# Shaping a nanobody interface on a bacterial phosphatase

The starting design was a 118-residue nanobody set against a dual specificity protein phosphatase family protein from Actinomycetota. Binding was judged from predicted structures, so every structure and outcome here was computed rather than measured.

Target sequence: MRLWTVRVGAGAVSVVSRPLGDELLVSELTEIREAGVDVLVSLLERTELPLAGLVDEELAAPFVGLAFHHLPTADQTPPDCAEPTLTLVSELAGRVLAGAHVAAHCHAGHGRSPALAAAVLVMTGLSAQEAMEALSHARGRTGPHRRAQREWVRWIAEAHQQRSSPS

Starting nanobody: EVQLQASGGGLVQPGGSLRLSCAASGIVSSIILMSWYRQAPGKQREVVATITRSGLTGYQDSVEGRFTISRDMAKNTVYLQMNSLKPEDTAVYFCNAFARGSIMKNYWGQGTQVTVSS

Predicted complex (target, then binder):
């Protein structure tokens, strides 16, 4: 299990390696919880779950003390721009502001999960550039990998500013 | 660099209210977010409430609905309104600012005692 962490205020946001599935699932989720993660977000598409052995991840996570969210996102793409997604990112940021450790995984950890992690950091007060740079430094590699994913992080920052700005 | 001055603690009966204040000075434009922490005797320091420059807030579960964090941007001051106080809220309360610099850094104010006792 690999965990790449950016600390902000009392809390933290990480990208985590995809847990091993099937008979190893509970032990892998326990390892994530013992590393201090409070909330786990999967960006895997539902069609990816059987091949990864993660069909039971959502059900299993609460049993080891992990709050769990599933935000299915097609590989190589950003999350959507719908209001429920913006609300989820804001709720995750609120958990971080209260001292929680939020971690995201996808399949390889190069695109989808860094994008979500950066968006949560943006909601806590970092700029899109600061958030992406902090995650790239923690991971030792540039990300999110796709331009559309980086543009989505910038869109989150703009949408957040509009909610916060006086008209 | 940022300096923080906390005030407003005291002794109060169960069910009572207090308002803590934390005034920030120095390079206040570098502040990303401000938090209140507390430390009870024999316990680790824990975050109670946080507010960002945009006004997004986060609360520890045990205080949500009873405590409200707010800010006055003109005075660079953050408040913690503590209502329905309980004996378990008894602690030293610390103001904290998380700020930009050459690295991201935490700045701490001096503690202020809150005691909830009949």
């Amino acid at each position: 299990m690999r965990l790449w962490t950016v600390r902000v205020g009392a809390g933290a946001v990480s990208v985590v390696s995809r847990p091993l599935g099937d008979e190893l699932l509970v032990s892998e989720l326990t390892e994530i919880r013992e590393a201090g993660v409070d909330v786990l977000v999967s960006l895997l598409e539902r069609t990816e779950l059987p091949l990864a052995g993660l069909v039971d991840e959502e059900l299993a996570a609460p049993f080891v003390g992990l709050a769990f969210h599933h935000l299915p996102t097609a590989d190589q793409t950003p999350p959507d721009c719908a209001e429920p997604t913006l609300t989820l990112v804001s709720e995750l940021a609120g958990r971080v502001l209260a001292g929680a450790h939020v971690a995201a995984h996808c399949h390889a950890g190069h695109g989808r999960s860094p994008a979500l992690a950066a968006a949560v950091l943006v909601m806590t007060g970092l700029s899109a550039q600061e958030a992406m740079e902090a995650l790239s430094h923690a991971r030792g590699r540039t990300g999110p990998h796709r331009r559309a994913q980086r543009e989505w992080v910038r869109w989150i920052a703009e949408a957040h500013q509009q909610r916060s700005s006086p008209s | 660099e940022v300096q923080l001055q906390a005030s407003g603690g005291g002794l109060v009966q169960p069910g009572g209210s207090l308002r803590l204040s934390c005034a920030a000075s120095g390079i206040v434009s570098s502040i990303i977010l401000m938090s209140w922490y507390r430390q009870a005797p024999g316990k680790q320091r824990e975050v109670v409430a946080t507010i960002t420059r945009s006004g997004l807030t986060g609360y520890q579960d045990s205080v949500e609905g009873r405590f409200t964090i707010s800010r006055d941007m003109a005075k660079n001051t953050v408040y913690l309104q503590m209502n329905s106080l309980k004996p378990e809220d008894t602690a030293v309360y610390f103001c904290n600012a998380f700020a930009r610099g050459s690295i991201m850094k935490n700045y701490w104010g001096q503690g202020t005692q809150v005691t909830v006792s009949s």

Residues are numbered sequentially along each chain, not by an antibody scheme.

The nanobody's CDR2 lay across a helical surface. Its Thr50, Thr52 and Leu56 gathered around the target's Leu97, and its Ser54 hydrogen-bonded to the target's His160. From CDR3, Phe98 rested on the target's Val8 and Gly9, while Arg100 formed a salt bridge with the target's Glu130. CDR1 residue Ile32 met the target's Gly125 and Leu126, and framework residues Tyr37 and Val47 covered the target's Ala10.

Each mutant was made from the best design so far, the incumbent, and compared with it. Mutated residues always belong to the nanobody.

## 1. G58F, Y59R and F98N

In CDR2, Gly58 grazed the target's Gly94, Leu97 and Ala98, and Tyr59 grazed that same alanine. Phe98 lay on the target's Val8 and Gly9. With G58F, Y59R and F98N in place, predicted binding fell sharply, and no reliable pose emerged. Crowding at 58 or loss of the ring at 98 could have been responsible, but the effects could not be separated.

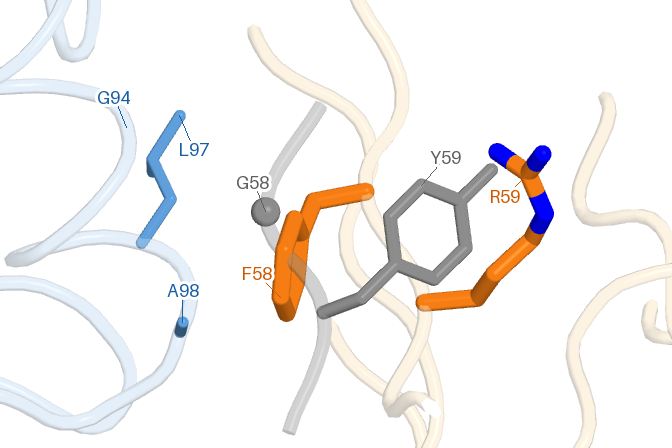
G58F and Y59R beside the target's Gly94, Leu97 and Ala98, with old side chains gray, new ones orange and target residues blue. Each close-up shows one of several predicted models, with close polar atoms joined by dashes; only those that persist from model to model count as bonds in the text.

## 2. G58S

G58S added a small side chain where glycine skimmed the target helix. The mutant's predicted affinity came out far behind the incumbent's, with no dependable placement. Even serine may have been too large, or the backbone may have needed a conformation that favors glycine.

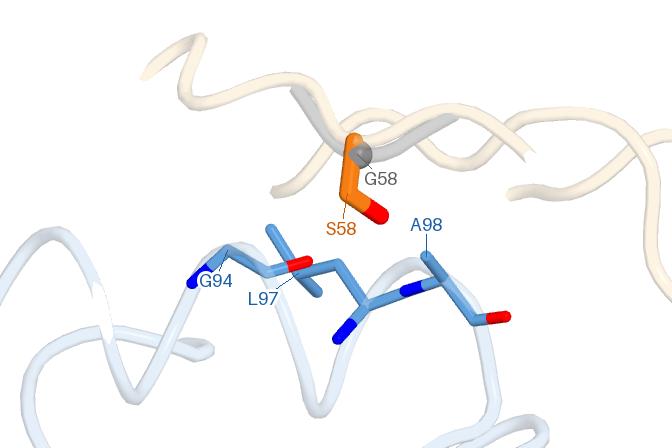
G58S overlaid on the earlier pose, near the target's Gly94, Leu97 and Ala98.

## 3. T52D, T57D and R100Q

Thr52 contacted the target's Leu97 and Thr124, while Thr57 brushed its Gly94 and Leu97. Arg100 paired with the target's Glu130 and hydrogen-bonded to its Gly125 backbone. Between the incumbent and this triple mutant, the better predicted binder was the incumbent by far. The mutant's position was uncertain. Placing carboxylates beside a leucine and removing a salt bridge were both plausible costs.

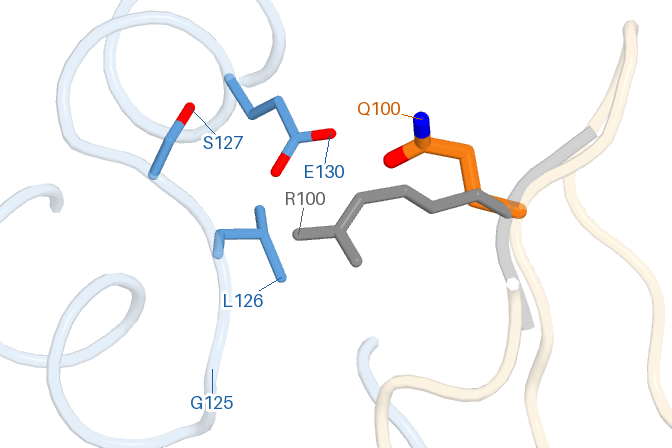
R100Q overlaid on the earlier pose, near the target's Gly125, Leu126, Ser127 and Glu130.

## 4. L33F, R53G and F98Y

Leu33 in CDR1 only just reached the target's Val8, Gly9, Leu97 and Thr124. Arg53 in CDR2 had no consistent partner, and Phe98 covered the target's Val8 and Gly9. Together, L33F, R53G and F98Y shifted predicted binding favorably, and this mutant became the incumbent.

Phe33 now packed against all the residues that leucine had grazed. Tyr98 kept the old ring's contacts, Gly53 had no steady partner, and the nanobody's Ile32 lost the target's Leu126. The larger ring at 33 may have filled a loose, mostly nonpolar space, although no single mutation could be credited.

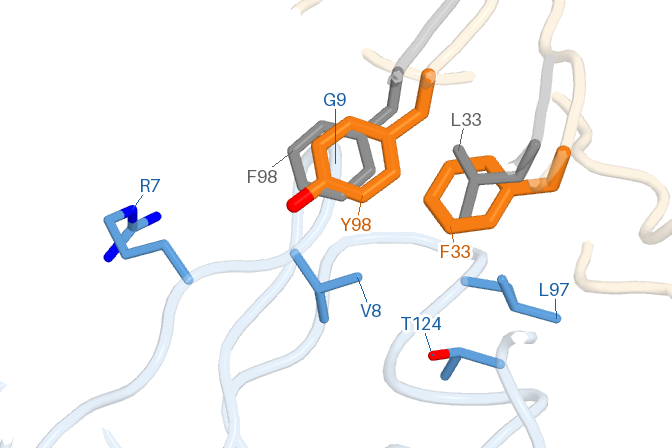
L33F and F98Y with the target's Arg7, Val8, Gly9, Leu97 and Thr124.

## 5. G58D, Y59L and R100Y

Gly58 and Tyr59 lay lightly against the helix bearing the target's Ala98, and Arg100 held the target's Gly125 backbone and Glu130. With these mutations in place, predicted binding dropped steeply and no clear pose was found. Tyrosine could not supply arginine's positive charge, but giving position 58 a side chain may have been damaging enough alone.

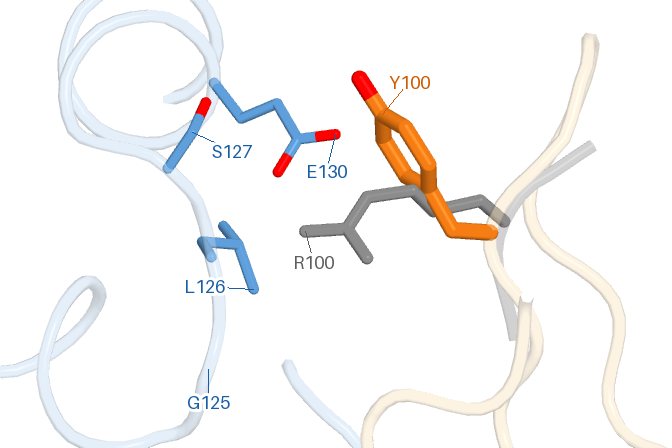
R100Y overlaid on the earlier pose, near the target's Gly125, Leu126, Ser127 and Glu130.

## 6. F33Y, T50V and Y98H

Phe33 and Tyr98 shared the target's Val8 and Gly9, with Phe33 also reaching its Leu97 and Thr124. Thr50 packed against the target's Leu97 and hydrogen-bonded to its backbone. The mutant's computed affinity trailed the incumbent's badly, and its placement was unreliable. Valine resembles threonine in shape but lacks the hydroxyl, and both rings became more polar. Any of these differences could have mattered.

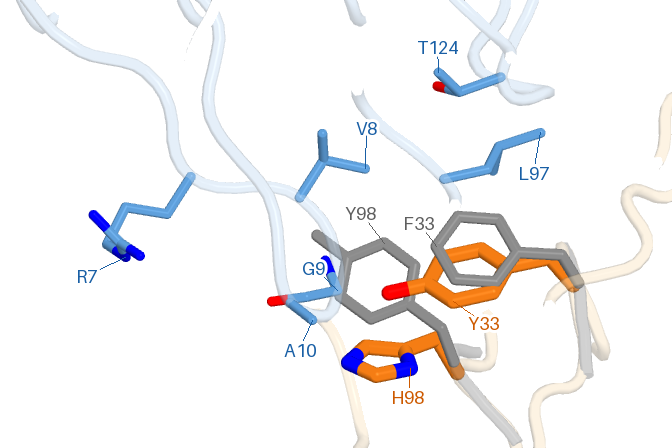
F33Y and Y98H overlaid on the earlier pose, near the target's Val8, Gly9, Leu97 and Thr124.

## 7. T50G, L56I and Y98F

Thr50 and Leu56 both touched the target's Leu97, Leu56 also met its Met123, and Tyr98 covered its Val8 and Gly9. Of the two designs, the incumbent was predicted to bind much better, and the mutant had no convincing pose. Deleting the threonine side chain looked the most drastic change, but altered branching at 56 or the missing hydroxyl at 98 could also have contributed.

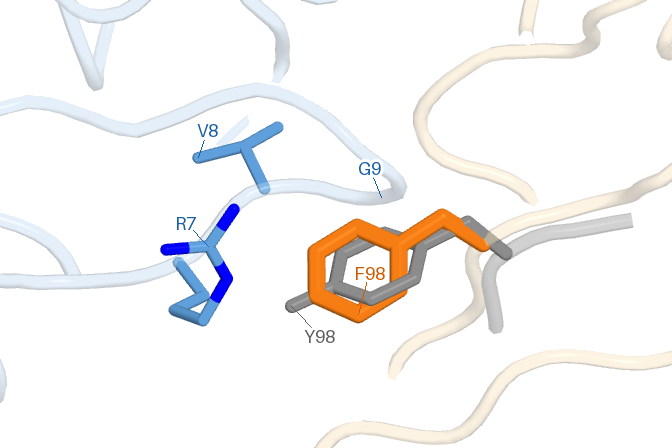
Y98F beside the target's Arg7, Val8 and Gly9.

## 8. Y98F

Y98F alone removed the hydroxyl from the ring lying on the target's Val8 and Gly9. Placed in the incumbent, it shifted predicted binding very unfavorably and left the pose unresolved. The contacts did not explain this, since Tyr98 had shown no hydrogen bond to the target and phenylalanine had packed there in the starting design.

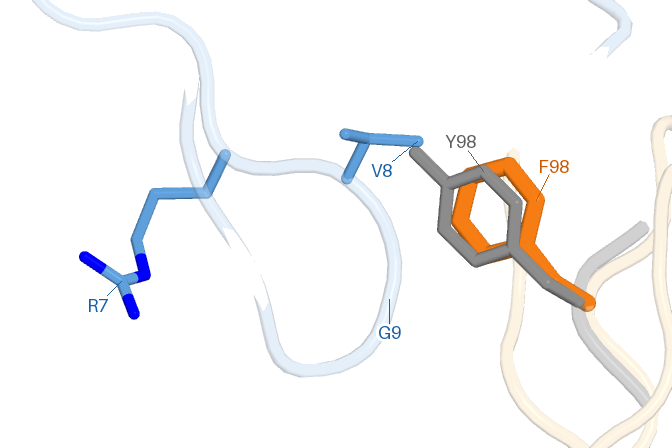
Y98F overlaid on the earlier pose, near the target's Arg7, Val8 and Gly9.

## 9. T50L

T50L replaced the threonine that hydrogen-bonded to the target's Leu97 backbone. With leucine in place, predicted binding fell heavily, and the nanobody could not be placed with confidence. The larger, nonpolar side chain probably left that backbone without its partner and may have crowded it.

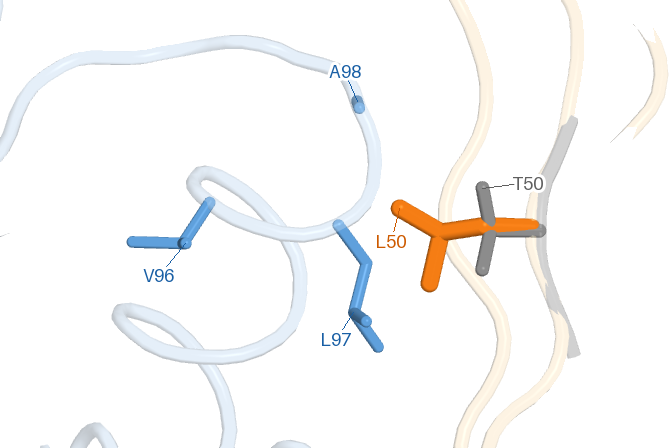
T50L overlaid on the earlier pose, near the target's Val96, Leu97 and Ala98.

## 10. G58N

G58N put an amide where glycine lightly touched the target's Gly94, Leu97 and Ala98. The mutant's expected affinity came out far behind the incumbent's.

Asn58 packed against the target's Gly94 and hydrogen-bonded to its backbone, while the nanobody's Tyr37 and Tyr98 gained hydrogen bonds to the backbone of the target's Ala10 and Arg7, respectively. However, Thr52 lost the target's Thr124, and Leu56 lost its Leu97 and Met123. The new side chain seemed to prop CDR2 away from the surface, costing more in packing than the hydrogen bonds returned.

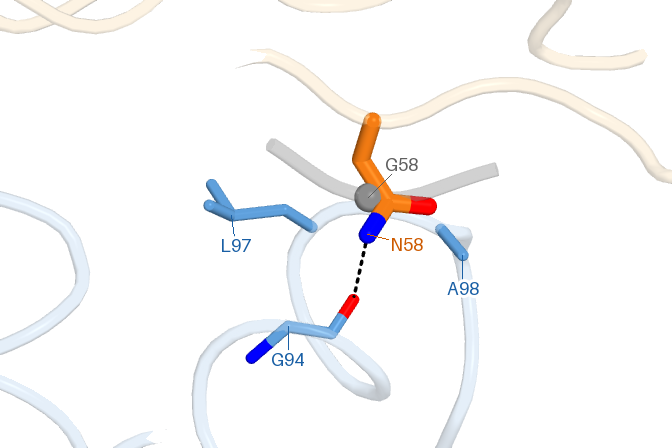
G58N beside the target's Gly94, Leu97 and Ala98.

## 11. F33D, S54D and M104F

Phe33 sat against the target's Val8, Gly9, Leu97 and Thr124, and Ser54 hydrogen-bonded to its His160. Met104 in CDR3 brushed the target's Leu126 and Glu130. The better predicted binder was the incumbent, by a wide margin, and the mutant lacked a trustworthy pose. Burying aspartate in the ring's largely nonpolar site was a likely penalty, though it was not tested separately.

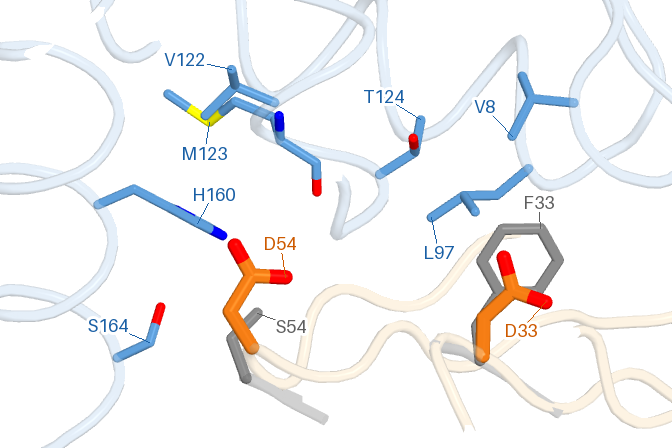
F33D and S54D overlaid on the earlier pose, near the target's Val8, Leu97, Thr124 and His160.

## 12. Y59E

Tyr59 made only glancing contact with the target's Ala98. Y59E moved predicted binding strongly in the unfavorable direction, with no settled pose. So faint a contact did not account for the loss, and the ring may instead have supported the nanobody's own structure.

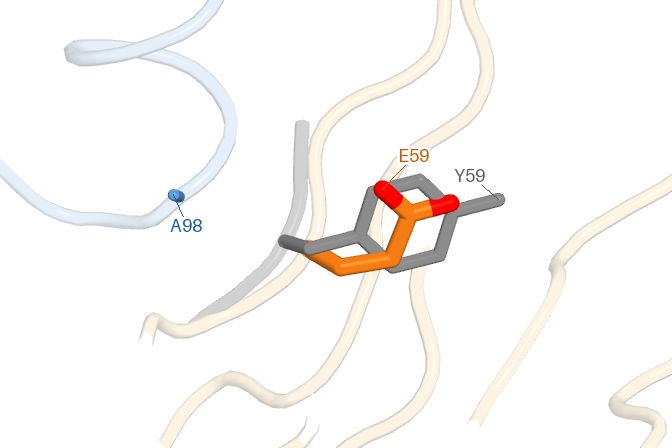
Y59E overlaid on the earlier pose, near the target's Ala98.

## 13. N106Y

Asn106 in CDR3 had no lasting contact with the target. With N106Y in place, predicted binding fell markedly and the pose became uncertain. The contacts offered no explanation, though a bulky ring might have disturbed the loop.

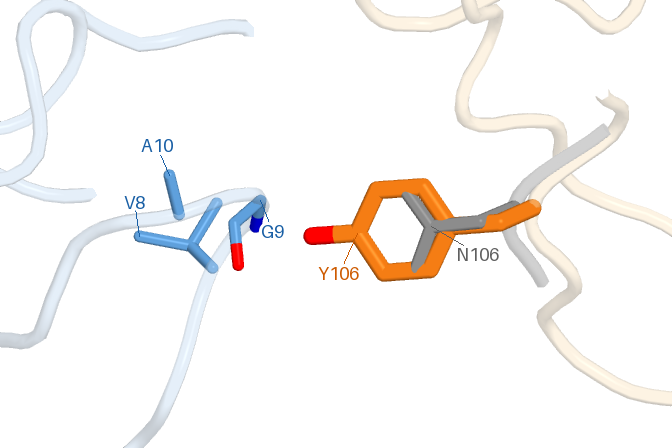
N106Y overlaid on the earlier pose, near the target's Val8, Gly9 and Ala10.

## 14. T50Y

T50Y exchanged the small hydroxyl-bearing residue bonded to the target's Leu97 backbone for a large one. The mutant's modelled affinity finished far behind the incumbent's.

Tyr50 packed against the target's Leu97 and Ala98, but the hydrogen bond was gone and the nanobody shifted. Tyr37 and Tyr98 gained the same backbone bonds seen with G58N, while Phe33 and Thr52 lost the target's Thr124 and Val47 lost its Ala10. A hydroxyl apparently helped here only on a short side chain.

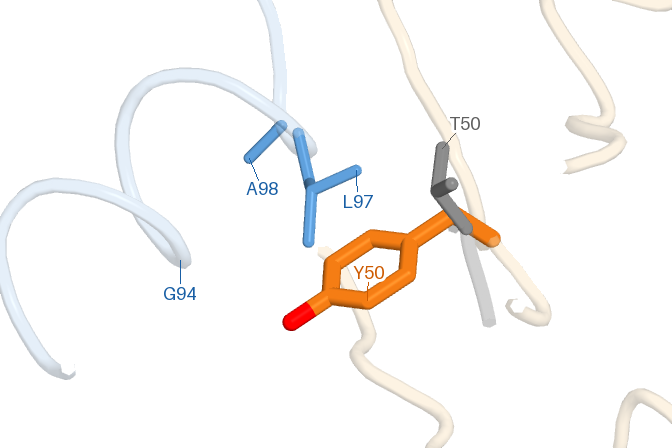
T50Y beside the target's Gly94, Leu97 and Ala98.

## 15. T52M

Before T52M, threonine nestled against the target's Leu97 and Thr124. Of the two designs, the incumbent was by far the better predicted binder, and the mutant had no well-defined pose. Methionine's long side chain may not have fitted a space suited to a compact, branched residue.

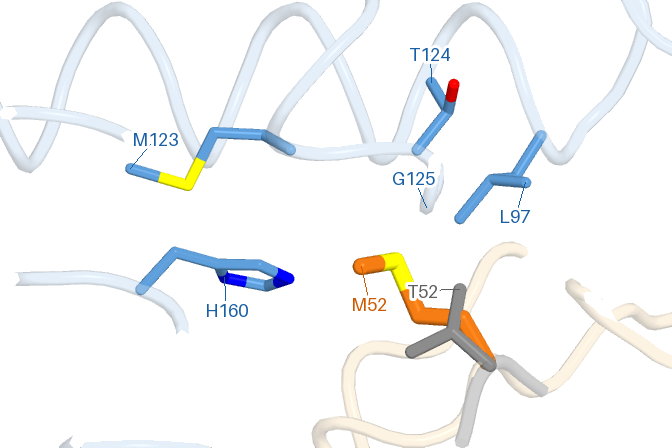
T52M beside the target's Leu97, Met123, Thr124, Gly125 and His160.

## 16. S54L

Ser54 touched and hydrogen-bonded to the target's His160. Placed in the incumbent, S54L shifted predicted binding favorably, and the mutant became the new incumbent.

Leu54 gave up the hydrogen bond but packed along the target's helix against His160, Gln161 and Ser164. The nanobody's Leu56 also gained the target's Ala93, and Ile32 regained its Leu126. Broader packing probably outweighed a hydrogen bond that water could replace.

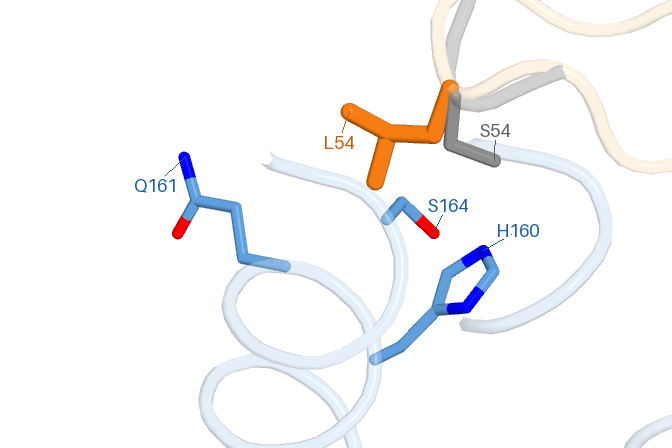
S54L beside the target's His160, Gln161 and Ser164.

## 17. Y98F

Y98F again removed the hydroxyl from the ring on the target's Val8 and Gly9, now with Leu54 present. Predicted binding stayed about level, and the incumbent kept its place with Tyr98.

Phe98 preserved the ring's contacts, and the nanobody's Met104 gained packing against the target's Leu126. Given the large predicted loss in mutant 8, the hydroxyl's value seemed to depend on its background. Leu54 may have secured the pose enough to make it dispensable.

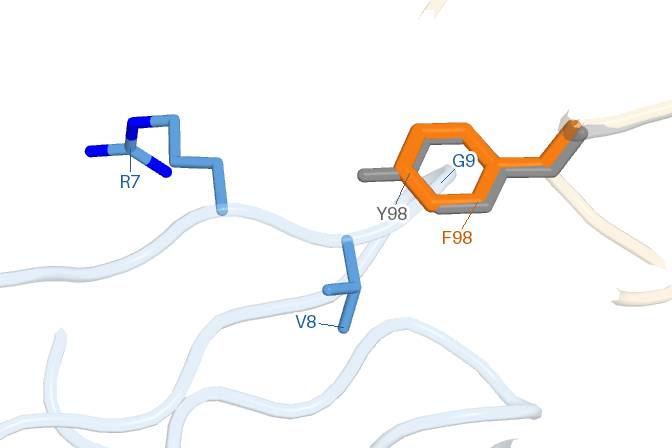
Y98F beside the target's Arg7, Val8 and Gly9.

## What the predictions favored

The best design carried L33F, R53G, S54L and F98Y. Its interface was modelled with confidence, and it was predicted to bind far better than the starting design.

Final nanobody: EVQLQASGGGLVQPGGSLRLSCAASGIVSSIIFMSWYRQAPGKQREVVATITGLGLTGYQDSVEGRFTISRDMAKNTVYLQMNSLKPEDTAVYFCNAYARGSIMKNYWGQGTQVTVSS

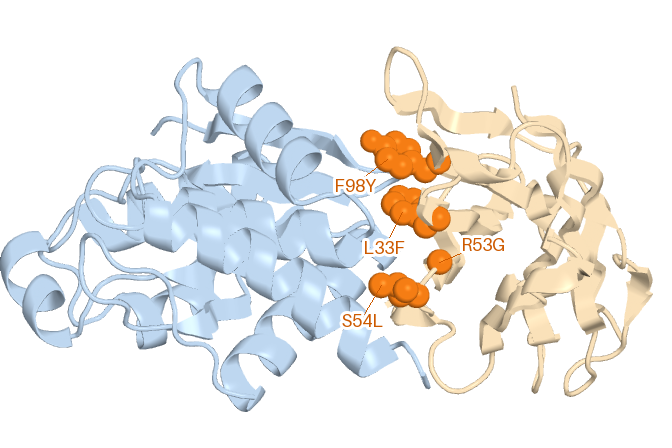
The final complex, with the target pale blue, the nanobody pale orange and side chains that differ from the start as orange spheres.

The predictions favored close packing around the target's Leu97. On the nanobody, this meant a short hydrogen-bonding threonine at 50, a compact threonine at 52, leucine at 56 and phenylalanine at 33, although the last two were never varied alone. Leucine at 54 extended the interface along the target's His160 helix.

The target's Val8 and Gly9 suited an aromatic ring at nanobody position 98, with tyrosine the safer choice across backgrounds. The nanobody's Ile32, Tyr37 and Val47 supplied flanking contacts. Its Arg100 provided a positive charge for the target's Glu130, against which Met104 also packed, but Arg100 was only ever replaced alongside other mutations.

The predictions argued against any side chain tried at nanobody position 58, added bulk at 50 or 52 and, less certainly, carboxylates near the target's Leu97. They also favored keeping the nanobody's Tyr59 and Asn106 despite their scant contact, and gave no support to gaining hydrogen bonds at the expense of the central packing.